The target is a bacterial transcriptional activator domain-containing protein from Mesorhizobium.

Target sequence, possibly a single domain: MDLAQRHDGLAGSLRGAESKLDMTKWPAPVVRMLLGDLTPEATLVAADDPDPAKKTGQACEVNFFTAELNRLQKHDDEALRLYRVALRDCPRTFVEYRAAGAALRALGVSP

Starting antibody Fv, numbered sequentially along each chain: VH: EVQLVESGGGLVQPGGSLRLSCAASGFDIDFNRIHWVRQAPGKGLEWVASISSLLDVISYADSVKGRFTISADTSKNTAYLQMNSLRAEDTAVYYCARFVNNPPGSSLGSLFYWGQGTLVTVSS VL: DIQMTQSPSSLSASVGDRVTITCRASQSIDDFLAWYQQKPGKAPKLLIYSATSLQSGVPSRFSGSRSGTDFTLTISSLQPEDFATYYCQQLFNLPYTFGQGTKVEIK

A model of the two together, with the target as the first chain:
């Protein structure tokens, strides 16, 4: 199976982001993780912020995209765990909140 | 264990071409950026090119743009560097590498790996 | 491109000496700085990642520090196996540029 074809949805949503973003600011750590330069653990450390609202939103994004990486790698148990973390902890206004719920339904489980 | 193994180096005349291979094992290049770094004899290290297959992002050093092409065959877990219009100053050992940071203080350390290198000599 | 200015280009030292090597980045690179040791005919070996973190399996006599855009590798007590060439590399933005290297030789 060609793994590149299966990544098109995720890659398409993030393609070009590196060249358009200020890499000194959020969401640069998530882009680095998706490029394969930063582990998910290091990315979550980078999500820390003295502003609790920013910290919560940043952690939400890391957990969602880490779940997406695990799903693409066929690590479904870990992806499911991380989608549930995102659904629990993401602000309800975030696209990642709705996307995590949709991903759980696609995997055949309820939020 | 993680390994990177370069091959395809050799002697070539100026204006010629070579294709280098970087065979990876112990990790999936589809989810990891692969870099080429070169070192001319007696000189320092120079970053050359990288590819992220997941994001389809390719970058080159100015010194090789238009002459070198990086690619990957994810079904073979192998990256390639096609080198065209070679010049004497392209003579170097070419390394493939992976540069992935862990959190500071991780007991595993960071995930930096280098191949053994392959020598390219561009000479008349 | 981010330039890495490494100094000195070479130094002579005796076993037991304290050795310091510096790199200055031409702009902020946060903590995205690695230090390498390289011996002839070998690939670079990672010593320090994220400016100050010691790589697994590297002796504790090696340390890294940062002050703004100035980065320092220190060998607290030089050992015979430490005679090598040392490089810094920034991993903040492509191209991932290196310092020109510091050759540490036996006096």
């Amino acid at each position: 199976m060609d793994l590149a074809q299966r990544h098109d949805g995720l890659a398409g949503s993030l393609r070009g982001a590196e060249s358009k973003l200020d890499m000194t600011k959020w969401p640069a750590p998530v882009v680095r993780m998706l490029l394969g330069d930063l582990t998910p653990e290091a990315t979550l450390v980078a999500a820390d912020d003295p502003d609790p609202a920013k910290k919560t939103g940043q952690a939400c994004e890391v957990n969602f995209f880490t779940a997406e990486l695990n799903r693409l790698q066929k690590h479904d148990d870990e992806a499911l765990r991380l989608y549930r973390v995102a659904l629990r902890d993401c602000p309800r206004t975030f696209v990642e909140y709705r996307a995590a719920g949709a991903a759980l339904r696609a995997l055949g489980v309820s939020p | 264990e993680v390994q990177l193994v370069e091959s395809g180096g050799g002697l070539v005349q100026p204006g010629g071409s070579l294709r280098l291979s970087c065979a990876a094992s112990g990790f999936d290049i589809d989810f990891n950026r692969i870099h080429w770094v070169r070192q001319a004899p007696g000189k320092g290290l120079e970053w050359v090119a990288s590819i992220s297959s997941l994001l389809d992002v390719i970058s080159y050093a100015d010194s090789v743009k238009g002459r070198f092409t990086i690619s990957a065959d994810t079904s073979k877990n192998t990256a390639y560097l096609q080198m065209n219009s070679l010049r004497a100053e392209d003579t170097a050992v070419y390394y493939c590498a992976r540069f992935v940071n862990n959190p500071p203080g991780s007991s595993l350390g960071s995930l930096f790996y280098w191949g053994q290198g392959t020598l390219v000599t561009v000479s008349s | 491109d981010i330039q890495m200015t490494q100094s000195p280009s070479s130094l002579s030292a005796s076993v037991g000496d304290r050795v310091t090597i510096t790199c200055r980045a031409s702009q902020s690179i946060d903590d995205f700085l690695a230090w390498y040791q390289q011996k002839p005919g070998k690939a670079p070996k990672l010593l320090i990642y994220s400016a100050t973190s010691l790589q697994s399996g590297v002796p504790s006599r090696f340390s890294g520090s940062r002050s703004g855009t100035d980065f320092t590798l220190t060998i607290s007590s030089l050992q015979p196996e430490d005679f090598a060439t040392y490089y810094c590399q920034q991993l903040f933005n492509l191209p991932y540029t290196f310092g020109q290297g510091t050759k540490v030789e036996i006096k």

Every structure and binding outcome here comes from computation, and none has been measured.

The first variant changes light-chain glutamine 55 to glutamate and phenylalanine 92 to leucine, which the model expects to strengthen binding. Position 55 makes no lasting contact in either form. Leu92 lies against target Met23 and Thr24 as phenylalanine does, though without the backbone hydrogen bond to target Arg32. Heavy-chain Arg33 gains a backbone bond to target Gly36, but these small adjustments offer no clear explanation. The variant becomes the parent, the best design so far and the basis for further mutations.

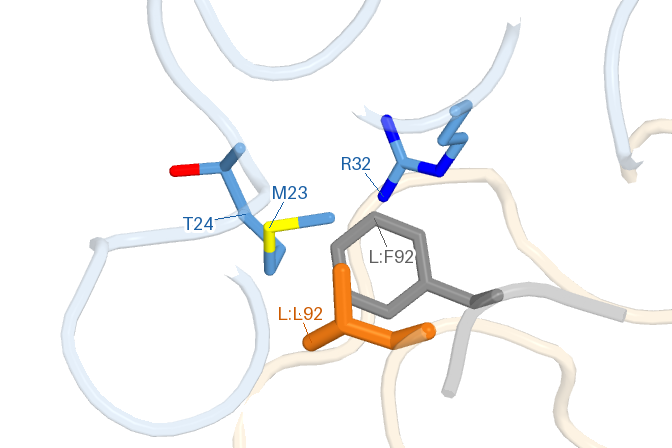
Light-chain phenylalanine 92 to leucine near target Met23, Thr24 and Arg32, with the old side chain gray, the new one orange and the target blue. Here and below, any dashes link polar atoms that lie close in one sampled model; only those that persist from model to model count as bonds in the text.

Changing heavy-chain arginine 33 to asparagine and leucine 108 to methionine is likely a severe setback for predicted binding. In the parent, Arg33 of CDR-H1 forms salt bridges with target Glu18 and Asp37, while Leu108 only grazes the surface. The variant cannot be placed reliably on the target, plausibly because short, neutral asparagine cannot pair with those carboxylates.

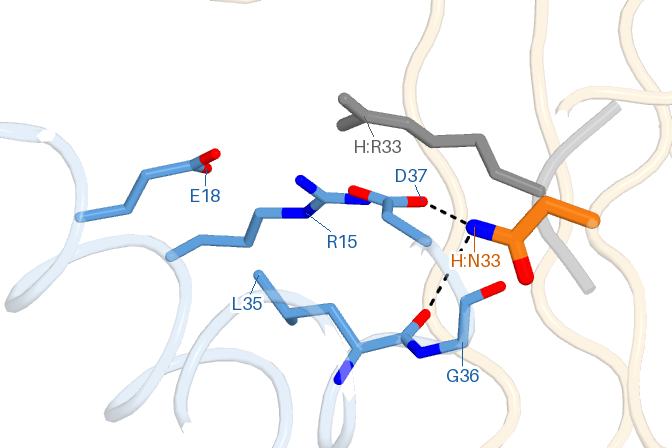
Heavy-chain arginine 33 to asparagine, with target Glu18, Leu35 and Asp37.

Judged against the parent, heavy-chain serine 52 to phenylalanine and leucine 55 to tryptophan, with light-chain phenylalanine 32 to valine, confer greatly diminished predicted binding. Ser52 and Leu55 of CDR-H2 originally fit against a patch formed by target Leu14, Leu34 and Leu35. The new rings still reach it, but the antibody shifts, and heavy-chain Val100 leaves target Asp37 and Leu38. Val32 also gives up the ring's contact with target Arg32. Added bulk and lost packing may both contribute.

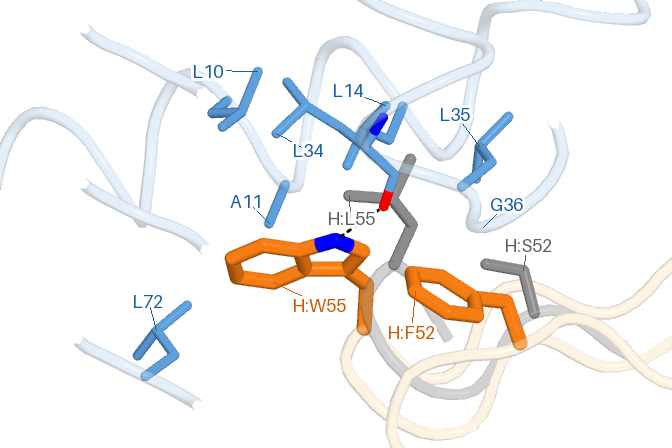
Heavy-chain leucine 55 to tryptophan and serine 52 to phenylalanine, with target Leu14, Leu34, Leu35 and Leu72.

On this prediction, heavy-chain aspartate 56 to serine and asparagine 102 to aspartate would make binding weaker. Position 56 merely brushes target Arg15 either way. In CDR-H3, Asp102 keeps a hydrogen bond to target Thr39 but loses the bond to its backbone, perhaps because aspartate lacks the amide's donor group. Heavy-chain Ser107 also stops bonding to target Glu41.

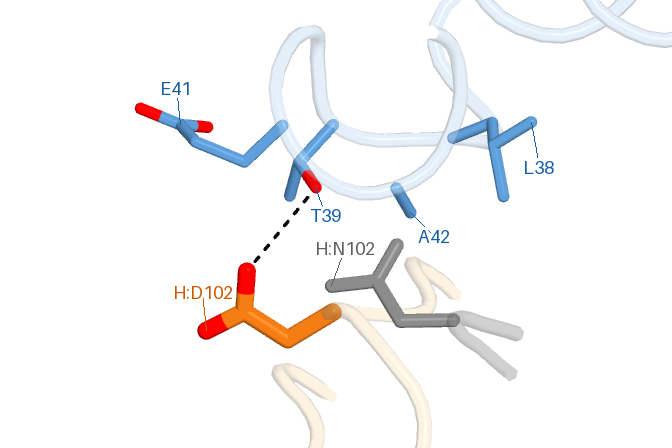
Heavy-chain asparagine 102 to aspartate, with target Thr39, Glu41 and Ala42.

My reading of the model is that heavy-chain leucine 54 to proline and valine 57 to isoleucine weaken binding sharply. Leu54 rests against target His7 and Leu72, whereas proline hardly reaches the surface. Ile57 keeps valine's contact with target Leu35 and trades Arg15 for Ala11 and Leu14, yet CDR-H3 loses contacts with target Thr39 and Glu41. Proline's short reach and constrained backbone are a possible cause.

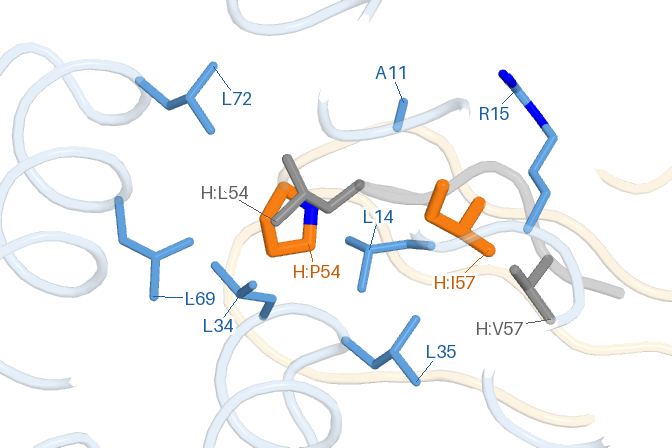
Heavy-chain valine 57 to isoleucine and leucine 54 to proline, with target Leu14, Leu34, Leu35 and Leu72.

Heavy-chain serine 107 to threonine with light-chain leucine 94 to phenylalanine is predicted to be a major setback. Phe94 presses more closely on target Glu18, but Thr107 loses serine's hydrogen bonds to target Glu41. Heavy-chain Val100 and Asn101 also let go of target Asp37. Threonine retains a hydroxyl, so its branching or the new ring may be what disturbs the loop.

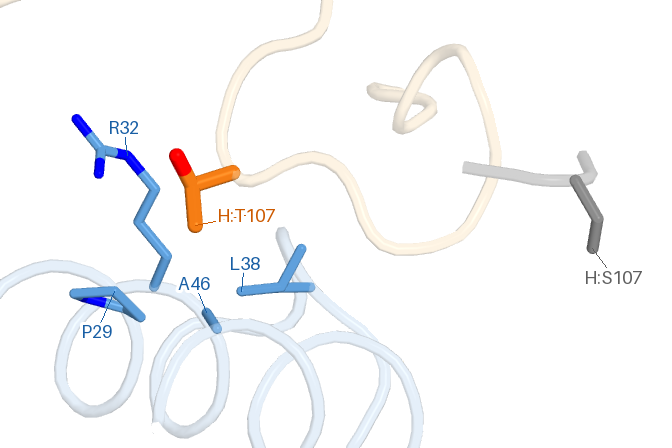
Heavy-chain serine 107 to threonine near target Leu38 and Ala46, with the parent laid onto the variant's pose.

Relative to the parent, heavy-chain leucine 55 to glutamine and serine 106 to aspartate confer much poorer predicted binding. No dependable complex emerges. Glutamine would bring a polar amide to target Leu14, Leu34 and Leu35, and aspartate would bring a charge where serine meets target Ala42. Either could be costly to bury.

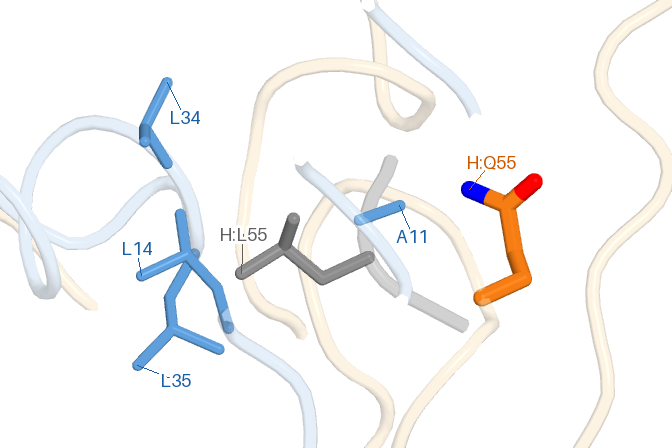
Heavy-chain leucine 55 to glutamine, laid onto the parent's pose beside target Leu14, Leu34 and Leu35.

By this prediction, heavy-chain histidine 35 to asparagine, asparagine 101 to methionine and proline 103 to valine would make binding stronger. Position 35 gives up only a marginal contact with target Asp37. Met101 keeps the backbone-to-backbone hydrogen bond with Asp37 and adds another with target Thr39, while Val103 settles against target Glu41 and Ala42 where proline only skims the surface. A better-seated CDR-H3 may outweigh the loss of heavy-chain Arg33's contacts with target Leu35 and Gly36. All three mutations pass into the new parent.

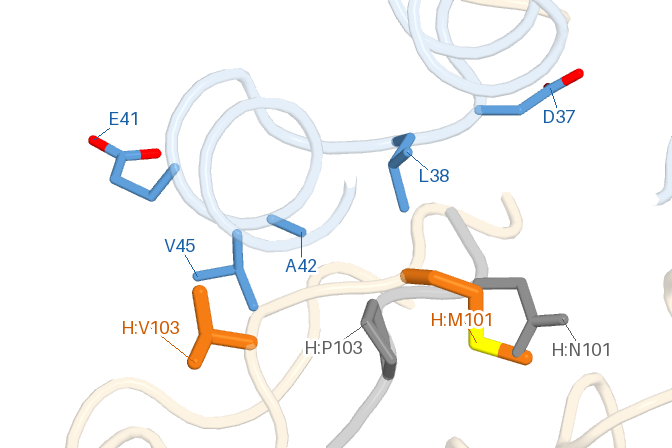
Heavy-chain asparagine 101 to methionine and proline 103 to valine, with target Asp37, Leu38, Glu41 and Ala42.

I expect from the model that heavy-chain asparagine 102 to aspartate, paired with leucine 111 to arginine, weakens binding. Position 102 loses its hold on target Thr39, and Arg111 finds no partner where leucine lightly touches the same threonine. The antibody moves, pulling heavy-chain Phe31 off target Leu72 and Gln73. Neither new charge earns a contact.

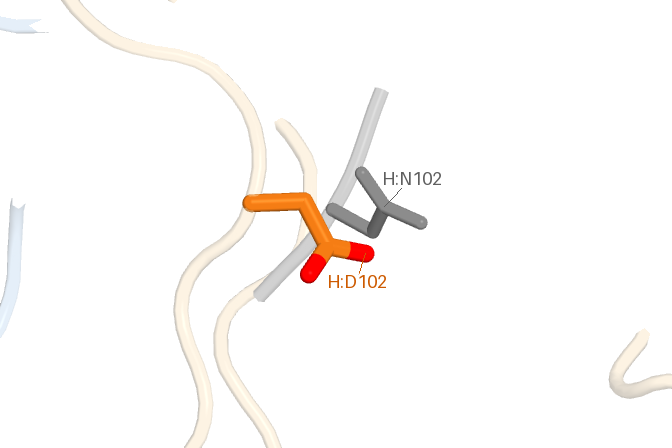
Heavy-chain asparagine 102 to aspartate, with the parent laid onto the variant's pose and no target residue near enough to draw.

Heavy-chain aspartate 56 to serine with light-chain asparagine 93 to glycine is likely a wash for predicted binding. Ser56 comes just within reach of target Arg15, and Gly93 drops a faint contact with target Met23. The parent stays. This tolerance of Ser56 suggests that Asp102 accounts for their earlier joint setback, although the parent has changed since.

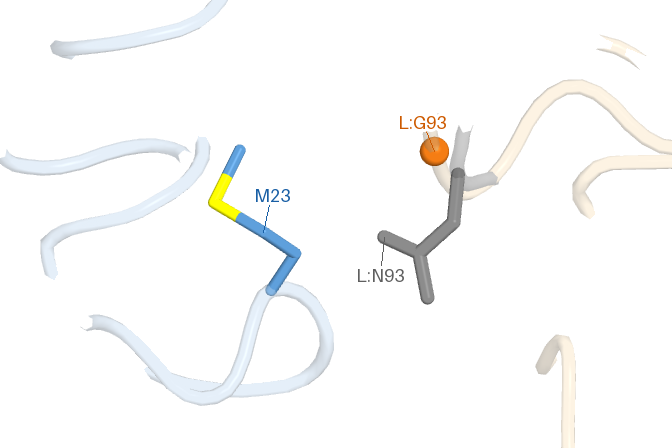
Light-chain asparagine 93 to glycine, with target Met23.

Compared with the parent, heavy-chain leucine 55 to tyrosine and valine 57 to alanine confer far weaker predicted binding. The original side chains together cover target Leu34 and Leu35. Neither replacement holds a contact, and the antibody sits differently. A larger ring beside a smaller side chain apparently cannot reproduce the aliphatic fit.

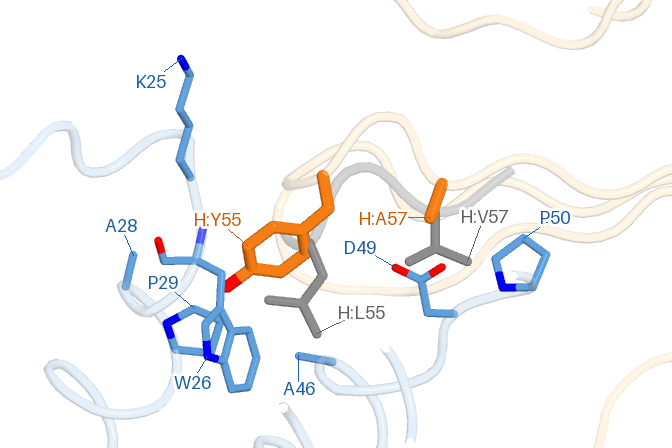
Heavy-chain leucine 55 to tyrosine and valine 57 to alanine near target Trp26, Pro29 and Pro50, with the parent laid onto the variant's pose.

As modelled, heavy-chain phenylalanine 99 to histidine and asparagine 102 to arginine would make binding weaker. Position 99 stays at the fringe of target Asp37, while Arg102 loses asparagine's hydrogen bond and packing with target Thr39. The pose changes, and heavy-chain Leu55 leaves target Leu35. Arginine may be too long for this close polar contact.

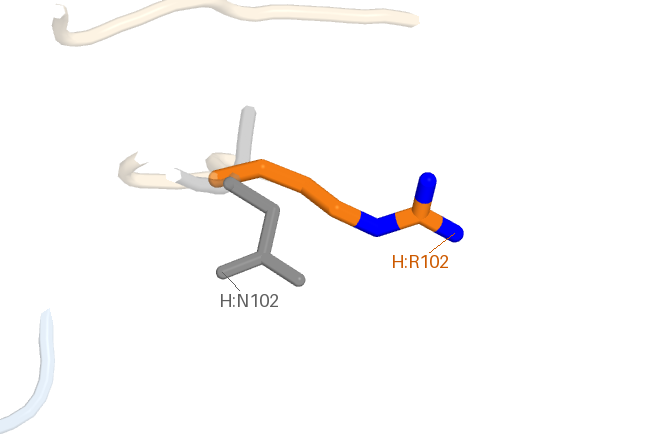
Heavy-chain asparagine 102 to arginine, with the parent laid onto the variant's pose and no target residue within drawing range.

My inference from the prediction is that heavy-chain arginine 33 to tyrosine and asparagine 102 to leucine weaken binding drastically. The model finds no convincing placement. Tyrosine cannot form salt bridges with target Glu18 and Asp37, and leucine's side chain cannot hydrogen-bond to target Thr39. The resemblance to the Asn33 variant points to a need for positive charge here, though neither mutation is tested alone.

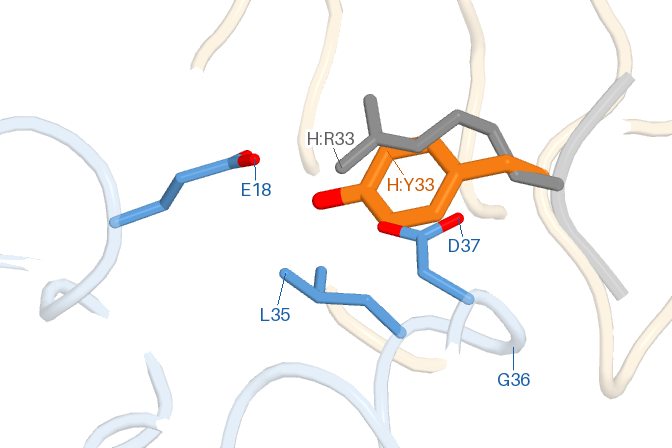
Heavy-chain arginine 33 to tyrosine, laid onto the parent's pose beside target Glu18, Leu35 and Asp37.

Heavy-chain aspartate 56 to glycine and asparagine 102 to aspartate, with light-chain leucine 92 to phenylalanine, are predicted to be roughly neutral. Position 56 remains out of contact. Phe92 rests on target Met23 instead of Thr24 and keeps the backbone bond to target Arg32. Asp102 preserves the hydrogen bond to target Thr39 despite lying near the like charge of Glu41, so aspartate is tolerable in some combinations. The parent is retained.

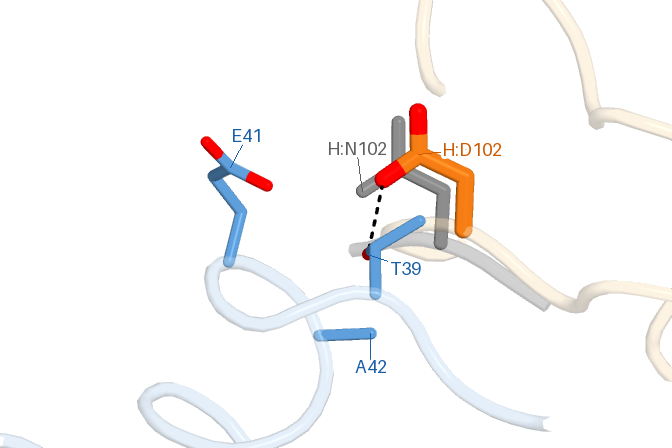
Heavy-chain asparagine 102 to aspartate, with target Thr39, Glu41 and Ala42.

Measured against the parent's prediction, heavy-chain methionine 101 to phenylalanine and asparagine 102 to aspartate, with light-chain leucine 92 to phenylalanine, confer essentially no change in modelled binding. Phe101 keeps the bonds to target Asp37 and Thr39, as befits a contact made through the backbone. Asp102 again holds Thr39 close to Glu41, and Phe92 covers target Met23 and Thr24. Heavy-chain Asp56 gains a salt bridge with target Arg15 without net benefit, and the parent stays.

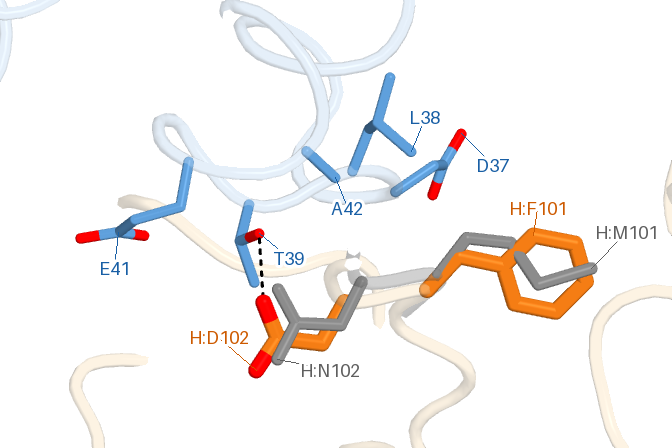
Heavy-chain methionine 101 to phenylalanine and asparagine 102 to aspartate, with target Asp37, Thr39 and Glu41.

On this prediction, heavy-chain leucine 55 to arginine and light-chain leucine 91 to methionine would make binding much weaker. Arg55 abandons target Leu34 and Leu35, and Met91 loses the backbone hydrogen bond to target Arg32. As the antibody shifts, CDR-H3 loses its bonds to target Thr39. A charged side chain probably suits the leucine patch no better than the polar and aromatic ones do.

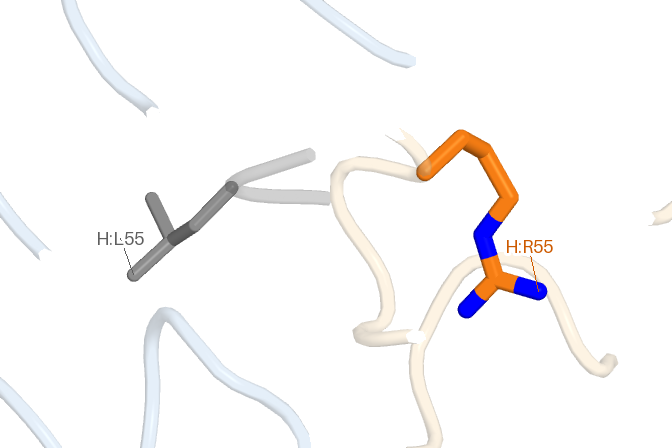
Heavy-chain leucine 55 to arginine, with the parent laid onto the variant's pose and no target residue close enough to show.

My expectation from the model is that heavy-chain aspartate 30 to phenylalanine and isoleucine 58 to threonine strengthen binding. Asp30 has no stable partner, whereas Phe30 lies against target His7. Position 58 stays clear of the target. In CDR-H2, Leu54 gains target Leu10 and Asp56 pairs with target Arg15, while Ser52 and Val57 release target Leu35. The ring plausibly extends the interface, though its effect cannot be separated from that of Thr58. Both mutations are kept.

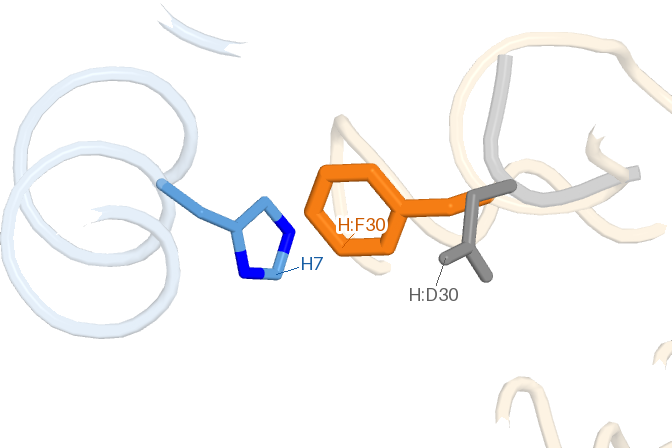
Heavy-chain aspartate 30 to phenylalanine, with target His7.

This variant is the best overall, with a confidently modelled interface and far better predicted binding than the starting antibody. It carries heavy-chain Phe30, Asn35, Thr58, Met101 and Val103, and light-chain Glu55 and Leu92.

Final sequence: VH: EVQLVESGGGLVQPGGSLRLSCAASGFDIFFNRINWVRQAPGKGLEWVASISSLLDVTSYADSVKGRFTISADTSKNTAYLQMNSLRAEDTAVYYCARFVMNVPGSSLGSLFYWGQGTLVTVSS VL: DIQMTQSPSSLSASVGDRVTITCRASQSIDDFLAWYQQKPGKAPKLLIYSATSLESGVPSRFSGSRSGTDFTLTISSLQPEDFATYYCQQLLNLPYTFGQGTKVEIK

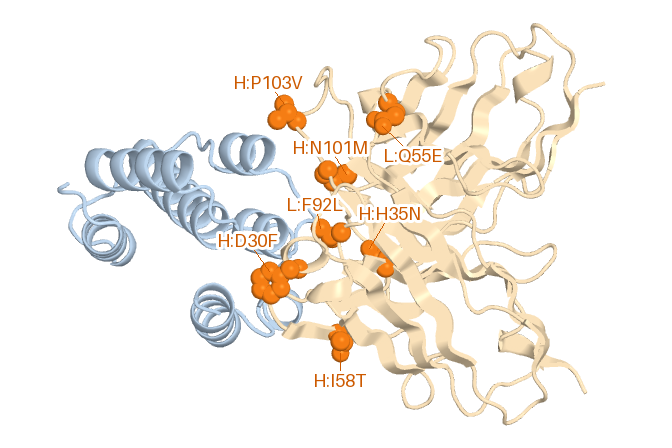
The final complex, with the target pale blue, the antibody pale orange and the side chains that differ from the start as orange spheres.

For this target, the predictions favor a long, positive side chain at heavy-chain 33 to pair with target Glu18 and Asp37. They favor leucines at heavy-chain 54 and 55 against the target's Leu10, Leu14, Leu34 and Leu35 patch, flanked by heavy-chain phenylalanines at 30 and 31 on target His7, Leu72 and Gln73.

In heavy-chain CDR-H3, the preferred arrangement follows the target's Asp37 to Ala42 stretch, with valines packing at 100 and 103, methionine or phenylalanine bonding through the backbone at 101, and a short polar residue, most reliably asparagine, at 102. The light chain holds target Arg32 through Phe32 and the backbone of 91 and 92, with leucine or phenylalanine at 92 covering target Met23 and Thr24.

Although every mutation is judged in combination, the predictions argue against neutral replacements for heavy-chain Arg33, proline at 54, and aromatic, polar or charged side chains at 55. They also disfavor changes that pull CDR-H3 away from target Asp37 and Thr39.